# Nanobody design against a Tenacibaculum response regulator

The target is a response regulator transcription factor from Tenacibaculum, possibly a single domain of it.

Target sequence: MNDSIEAPIKVEEIVFRKENEERYKSLTCKEKEVFELVIKGNSTKQISEMLFIASNTVSTHRKRIKEKLELFSSSDWFKYAIAFEIPVF

Starting nanobody, numbered sequentially along the chain: DVQLVESGGGLVQPGGSLRLSCAASESNFLEFFMAWYRQGPGEQRELVAVISPDGTARYADSVKGRFTISRDNAKNMVYLLMSNLRPEDTAVYYCNRFPLEPWGQGTQVTVSS

All structures and binding outcomes here are computed predictions, not measurements.

## 1. G55W and A57V

The first mutant, G55W with A57V in the binder's CDR2, is predicted to be neutral. Neither position keeps steady contact with the target before or after, so the added hydrophobic bulk appears to go unused. The starting design remains the running best.

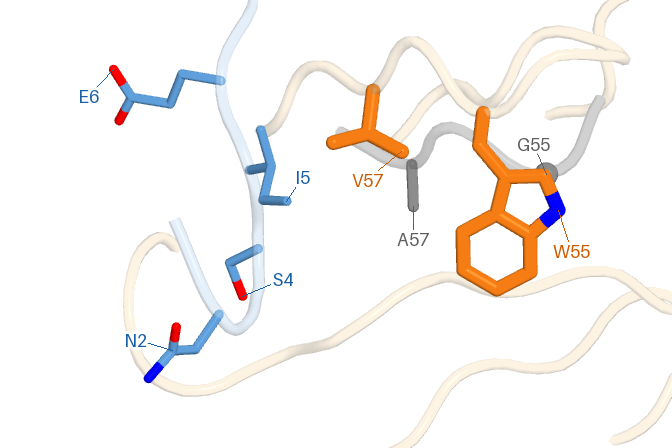
G55W and A57V near target N2, S4, I5 and E6, with old side chains gray, new ones orange and target residues blue. These views use one predicted model apiece and draw its polar contacts as dashes; a bond that most other predictions lack is treated as absent in the text.

## 2. R58F and P99A

Combining R58F in CDR2 with P99A in CDR3 is predicted to be deleterious. The phenylalanine keeps the arginine's contact with target F78 and adds F89, whereas the alanine keeps the proline's contact with target W77 but loses V38. Neither change can be blamed individually, and both are dropped.

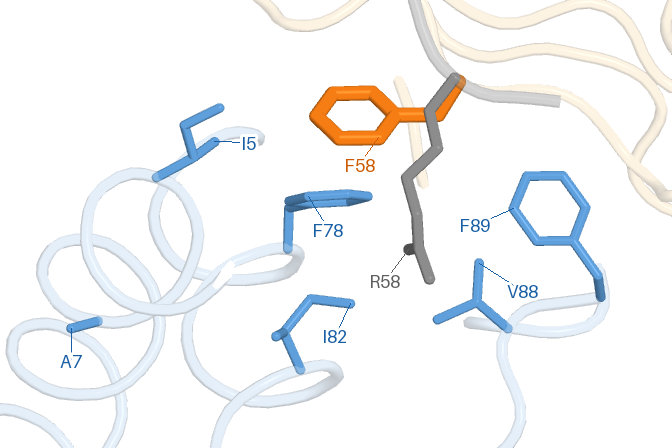
R58F with target F78, I82, V88 and F89.

## 3. R97K

R97K, in CDR3, leaves predicted affinity about level. Both side chains are positive and neither steadily engages the target, so the exchange has little to act on. It is not retained.

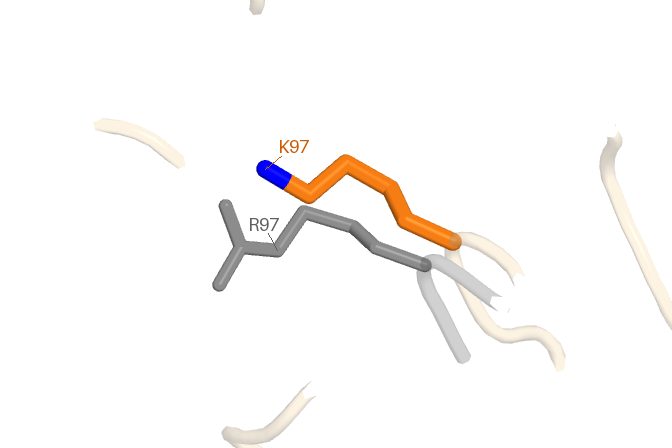
R97K, with no target residue close enough to be drawn.

## 4. L100R and E101R

With L100R and E101R in CDR3, the mutant ranks lower, and the complex can no longer be modelled with confidence. In the running best, binder L100 lies against target W77, while binder E101 touches target S43, hydrogen-bonds to the backbone and side chain of T44, and forms a salt bridge with R62. Placing positive charges near that arginine is plausibly repulsive, although this pair does not separate the changes. Both are discarded.

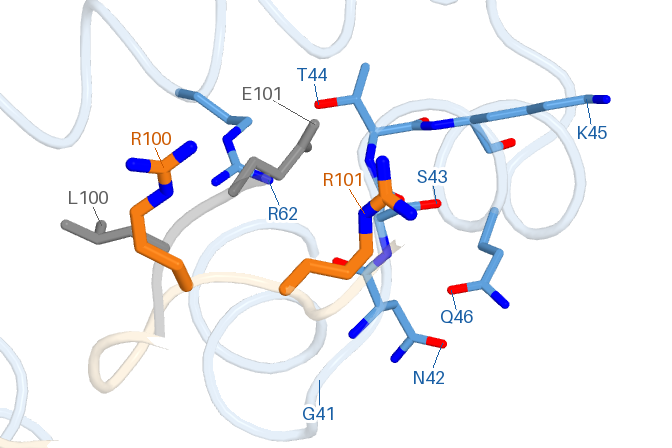
L100R and E101R laid onto the earlier design's pose, near target S43, T44 and R62.

## 5. F32Y and V50P

Predicted affinity falls with F32Y in CDR1 and V50P in CDR2. The tyrosine only grazes target S74, as the phenylalanine did. The proline keeps the valine's contact with target F78 and reaches F89. In the framework, binder A60 loses target F89 and binder R45 gains packing against target G41. These shifts do not explain the decline, though proline may strain the strand it occupies. Neither change is kept.

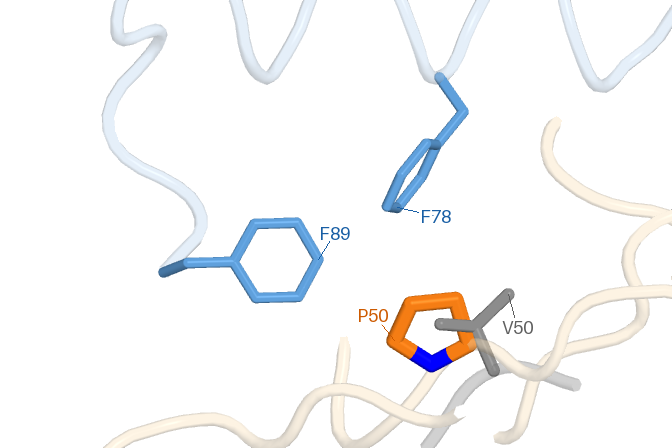
V50P with target F78 and F89.

## 6. R58Y

On its own, R58Y ranks about level with the running best. The tyrosine rests against target F78 just as the arginine does, suggesting that this CDR2 position needs no positive charge here. The arginine stays.

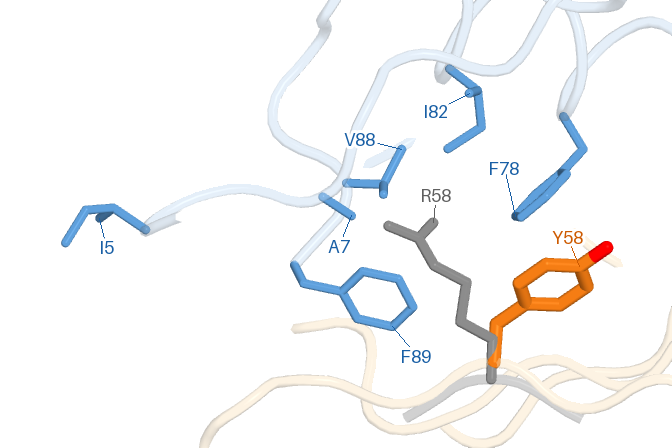
R58Y with target F78, I82, V88 and F89.

## 7. A57S

A57S is predicted to be neutral. Like alanine, serine makes no lasting target contact from this CDR2 position, so its hydroxyl has no steady partner across the interface. The running best is unchanged.

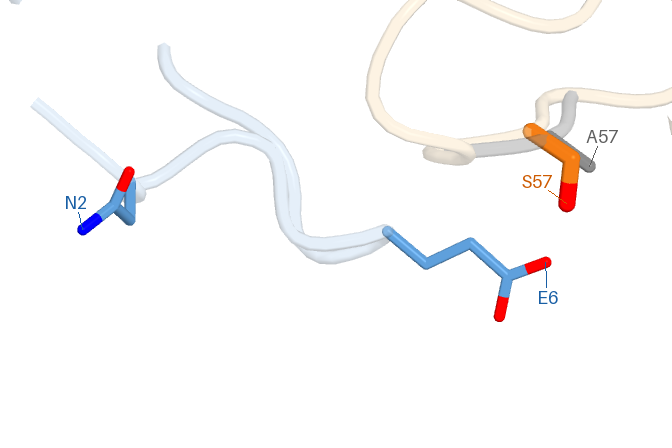
A57S near target N2 and E6.

## 8. A57F

A57F also has little effect on predicted affinity. The larger ring reaches target I5, which the alanine cannot, and binder V50 picks up target F89. Since small, polar and aromatic residues all fare alike, position 57 seems peripheral even when it makes contact. The change is set aside.

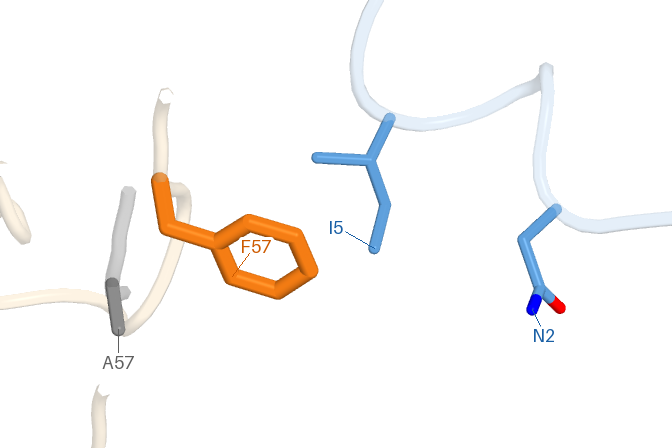
A57F with target N2 and I5.

## 9. E101R

With E101R alone, the mutant ranks far lower. No reliable placement on the target emerges, so the arginine's contacts are unknown. The change removes the carboxylate that pairs with target R62 and accepts hydrogen bonds from T44, and substitutes a charge that R62 should repel. Charge reversal here could by itself account for the decline in mutant 4. The binder keeps E101.

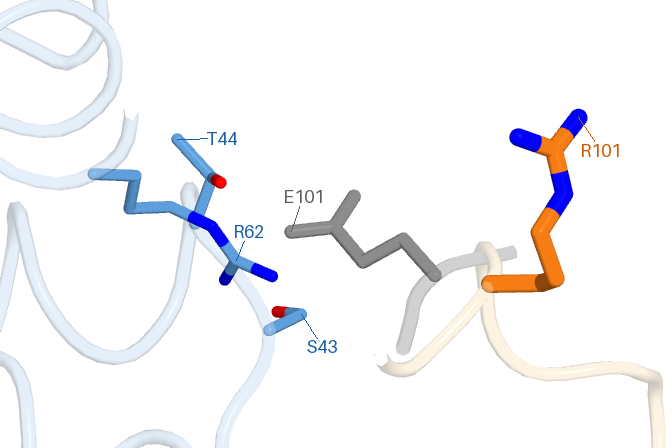
E101R laid onto the earlier design's pose, with target S43, T44 and R62.

## 10. F32Q

F32Q, in CDR1, is predicted to be beneficial. Where the phenylalanine only brushes target S74, the glutamine forms a hydrogen bond with it. A flexible amide probably suits this small polar residue better than a ring does; the tyrosine of mutant 5 makes no such bond despite its hydroxyl. This mutant becomes the running best.

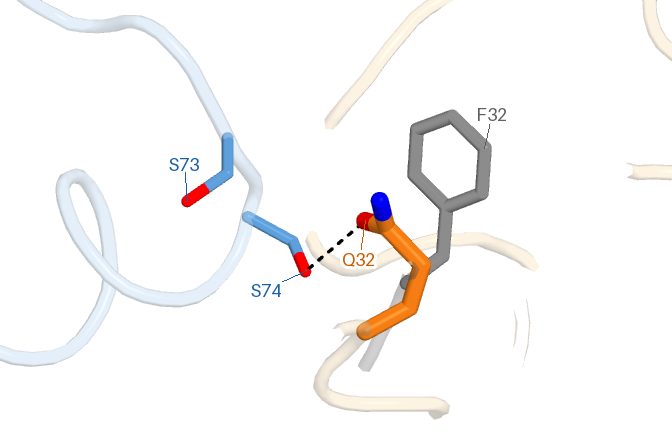
F32Q with target S73 and S74.

## 11. P99I and L100H

The CDR3 pair P99I and L100H ranks lower than the new running best. Isoleucine preserves the proline's contacts with target V38, I39 and W77, but histidine loses the leucine's hold on target S74 and W77. Although binder E101 gains contact with target S43, the framework loosens: binder Y37 and R45 lose their hydrogen bonds to the backbone of target I39 and G41, respectively, and Y37 leaves target K40. Either change could be responsible, and neither is kept.

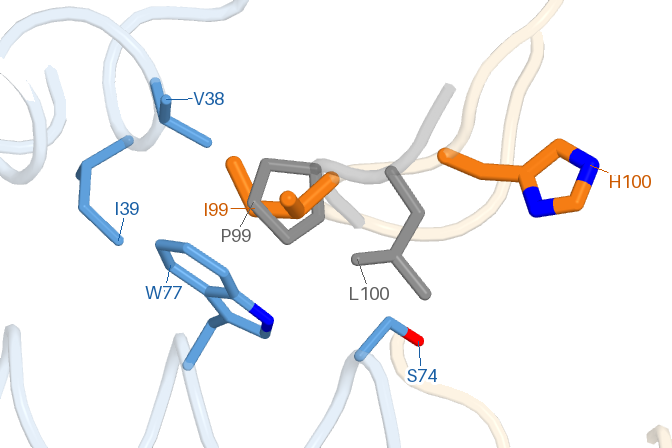
P99I and L100H with target V38, I39, S74 and W77.

## 12. L100E

Predicted affinity falls with L100E. The glutamate loses the leucine's contact with target S74, yet stays against W77, hydrogen-bonds to it and forms a salt bridge with target K66. The contacts alone therefore do not explain the result. One possibility is that stripping water from a carboxylate beside the tryptophan costs more than the new bonds return. Leucine is retained.

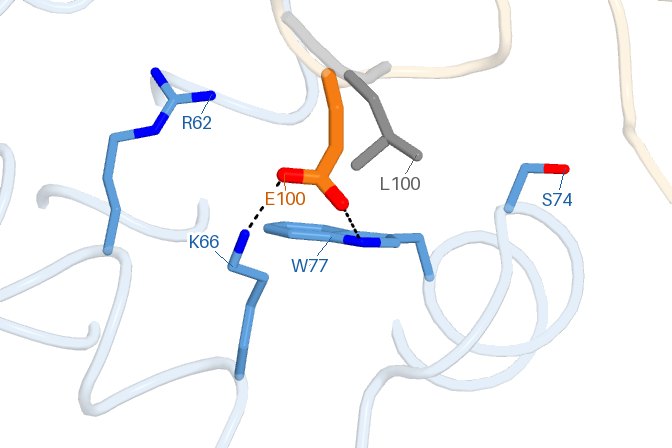
L100E with target R62, K66, S74 and W77.

## 13. Y59N and L100V

Y59N in CDR2, together with L100V, is predicted to be deleterious. Position 59 only skims target F89 with either residue, while the shorter valine loses the leucine's contacts with target S74 and W77. Binder E101 also stops packing against target R62, although the backbone of binder E31 gains a hydrogen bond to target S75 and binder Q44 meets target M50. The valine is not tested alone, but the result fits a preference for leucine's reach and nonpolar character. Both changes are dropped.

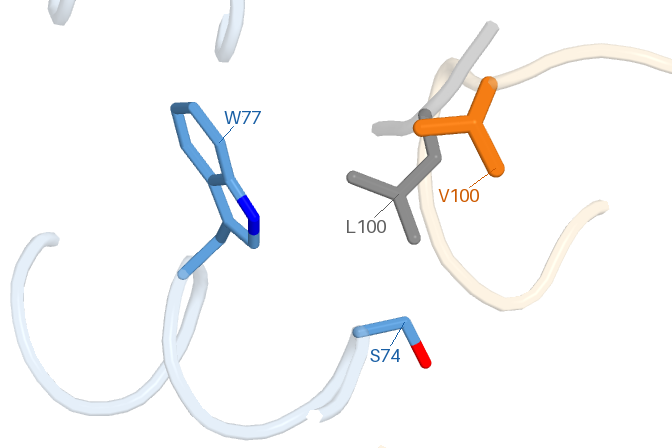
L100V with target S74 and W77.

## 14. F33P and R97G

The mutant carrying F33P in CDR1 and R97G in CDR3 ranks lower. Proline still touches target S74, S75 and F78 but, lacking an amide hydrogen, loses the phenylalanine's backbone hydrogen bond to S74. Glycine gives up the arginine's faint contact with that serine.

Elsewhere, binder R45 loses its bond to the backbone of target G41, and binder R58 moves away from target F78 and the like-charged K10. Binder S52 gains target F78, and binder T56 hydrogen-bonds to K10. These mixed shifts point to no single cause, and the running best stands.

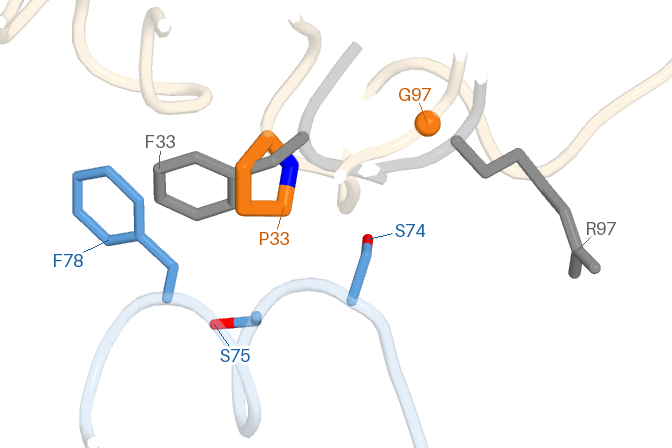
F33P and R97G with target S74, S75 and F78.

## 15. F33P and P99G

When F33P is paired with P99G, predicted affinity rises. The new proline again keeps target S74, S75 and F78 while losing the backbone bond. Glycine 99 leaves target W77 and only grazes V38 and I39, but its neighbor, binder F98, now reaches target A81. Binder R58 loses target F78, and binder E101 loses its hydrogen bonds to target T44.

The gain comes despite these losses, perhaps because a more flexible CDR3 lets F98 settle further in. F33P appears in both this mutant and the previous one, so its partner evidently matters, though neither change is isolated. Both enter the running best.

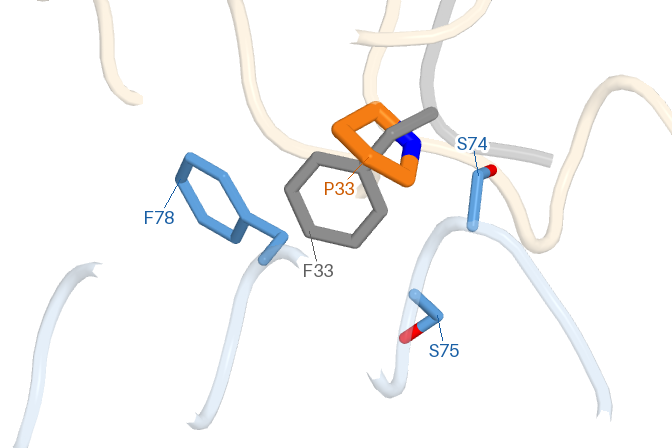
F33P with target S74, S75 and F78.

## 16. F98L

F98L, in CDR3, is predicted to be strongly deleterious. The phenylalanine fits among target I39, W77, F78 and A81, whereas leucine reaches only F78. Hydrophobicity alone seems insufficient: this pocket probably needs a broad ring to span it and meet its aromatic walls. The binder keeps F98.

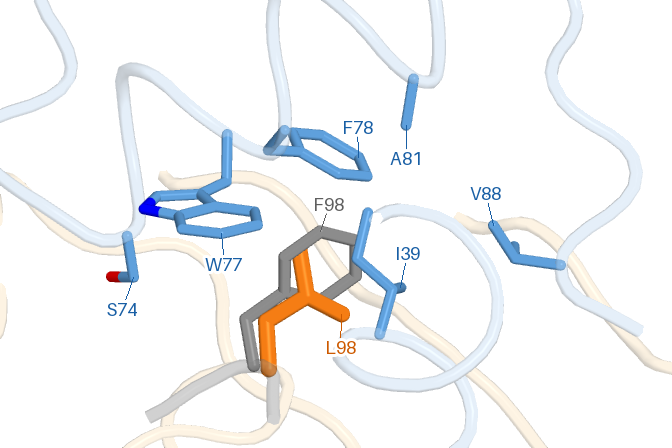
F98L with target I39, W77, F78 and A81.

## 17. P33A

With P33A in CDR1, the mutant ranks higher. Alanine gives up the proline's packing against target S74 and S75, keeps F78, and restores the backbone hydrogen bond to S74. Nearby, the backbone of binder E31 bonds to target S73, while binder Q32 lies against S73 and gains a bond to the backbone of S74. A small residue with a free amide hydrogen appears to let CDR1 fit closely along these serines. The change is carried forward.

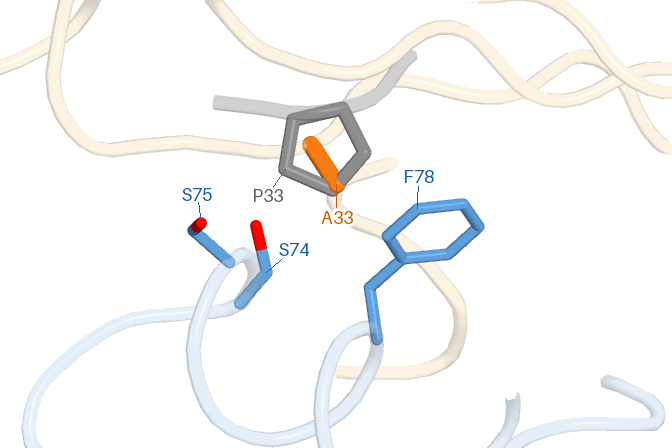
P33A with target S74, S75 and F78.

## What the target wants from a binder

The best design overall differs from the start by F32Q, F33A and P99G. It ranks far higher than the starting nanobody, and its interface is predicted with confidence.

Final nanobody: DVQLVESGGGLVQPGGSLRLSCAASESNFLEQAMAWYRQGPGEQRELVAVISPDGTARYADSVKGRFTISRDNAKNMVYLLMSNLRPEDTAVYYCNRFGLEPWGQGTQVTVSS

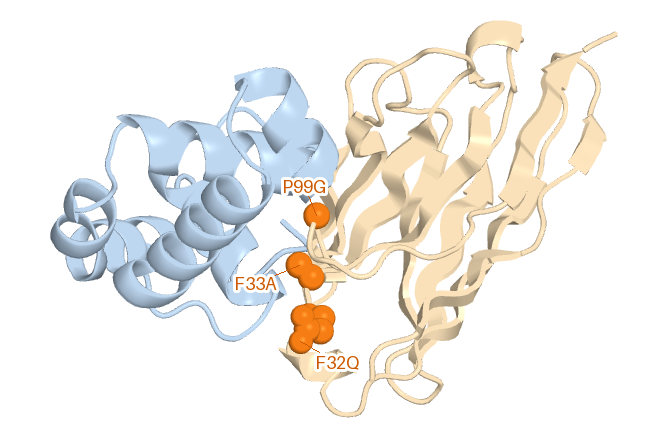
The final complex, with the target pale blue, the binder pale orange and side chains that differ from the start as orange spheres.

The predictions favor an interface centered on CDR3. Binder position 98 calls for phenylalanine's ring among target I39, W77, F78 and A81, position 100 for leucine against target W77, and position 101 for an acid facing target T44 and R62. Glycine at 99 is favored in the combination tested. In CDR1, the predictions prefer a hydrogen-bonding glutamine at 32 and a small residue with a free backbone amide at 33, matching target S73 and S74.

The framework supports these loops, though its contacts are not tested directly. Binder Y37 and R45 bond to the target backbone at I39 and G41, and binder L47 and A60 cover target F89. In CDR2, binder V50 and S52 meet target F78, and R58 ends up in a salt bridge with target E13, although tyrosine serves about equally at 58 in the starting design.

Above all, the predictions disfavor arginine at binder position 101 and shrinking 98 to leucine. Every mutant that replaces L100 also ranks lower, while extra bulk at 55 or 57 brings no predicted benefit.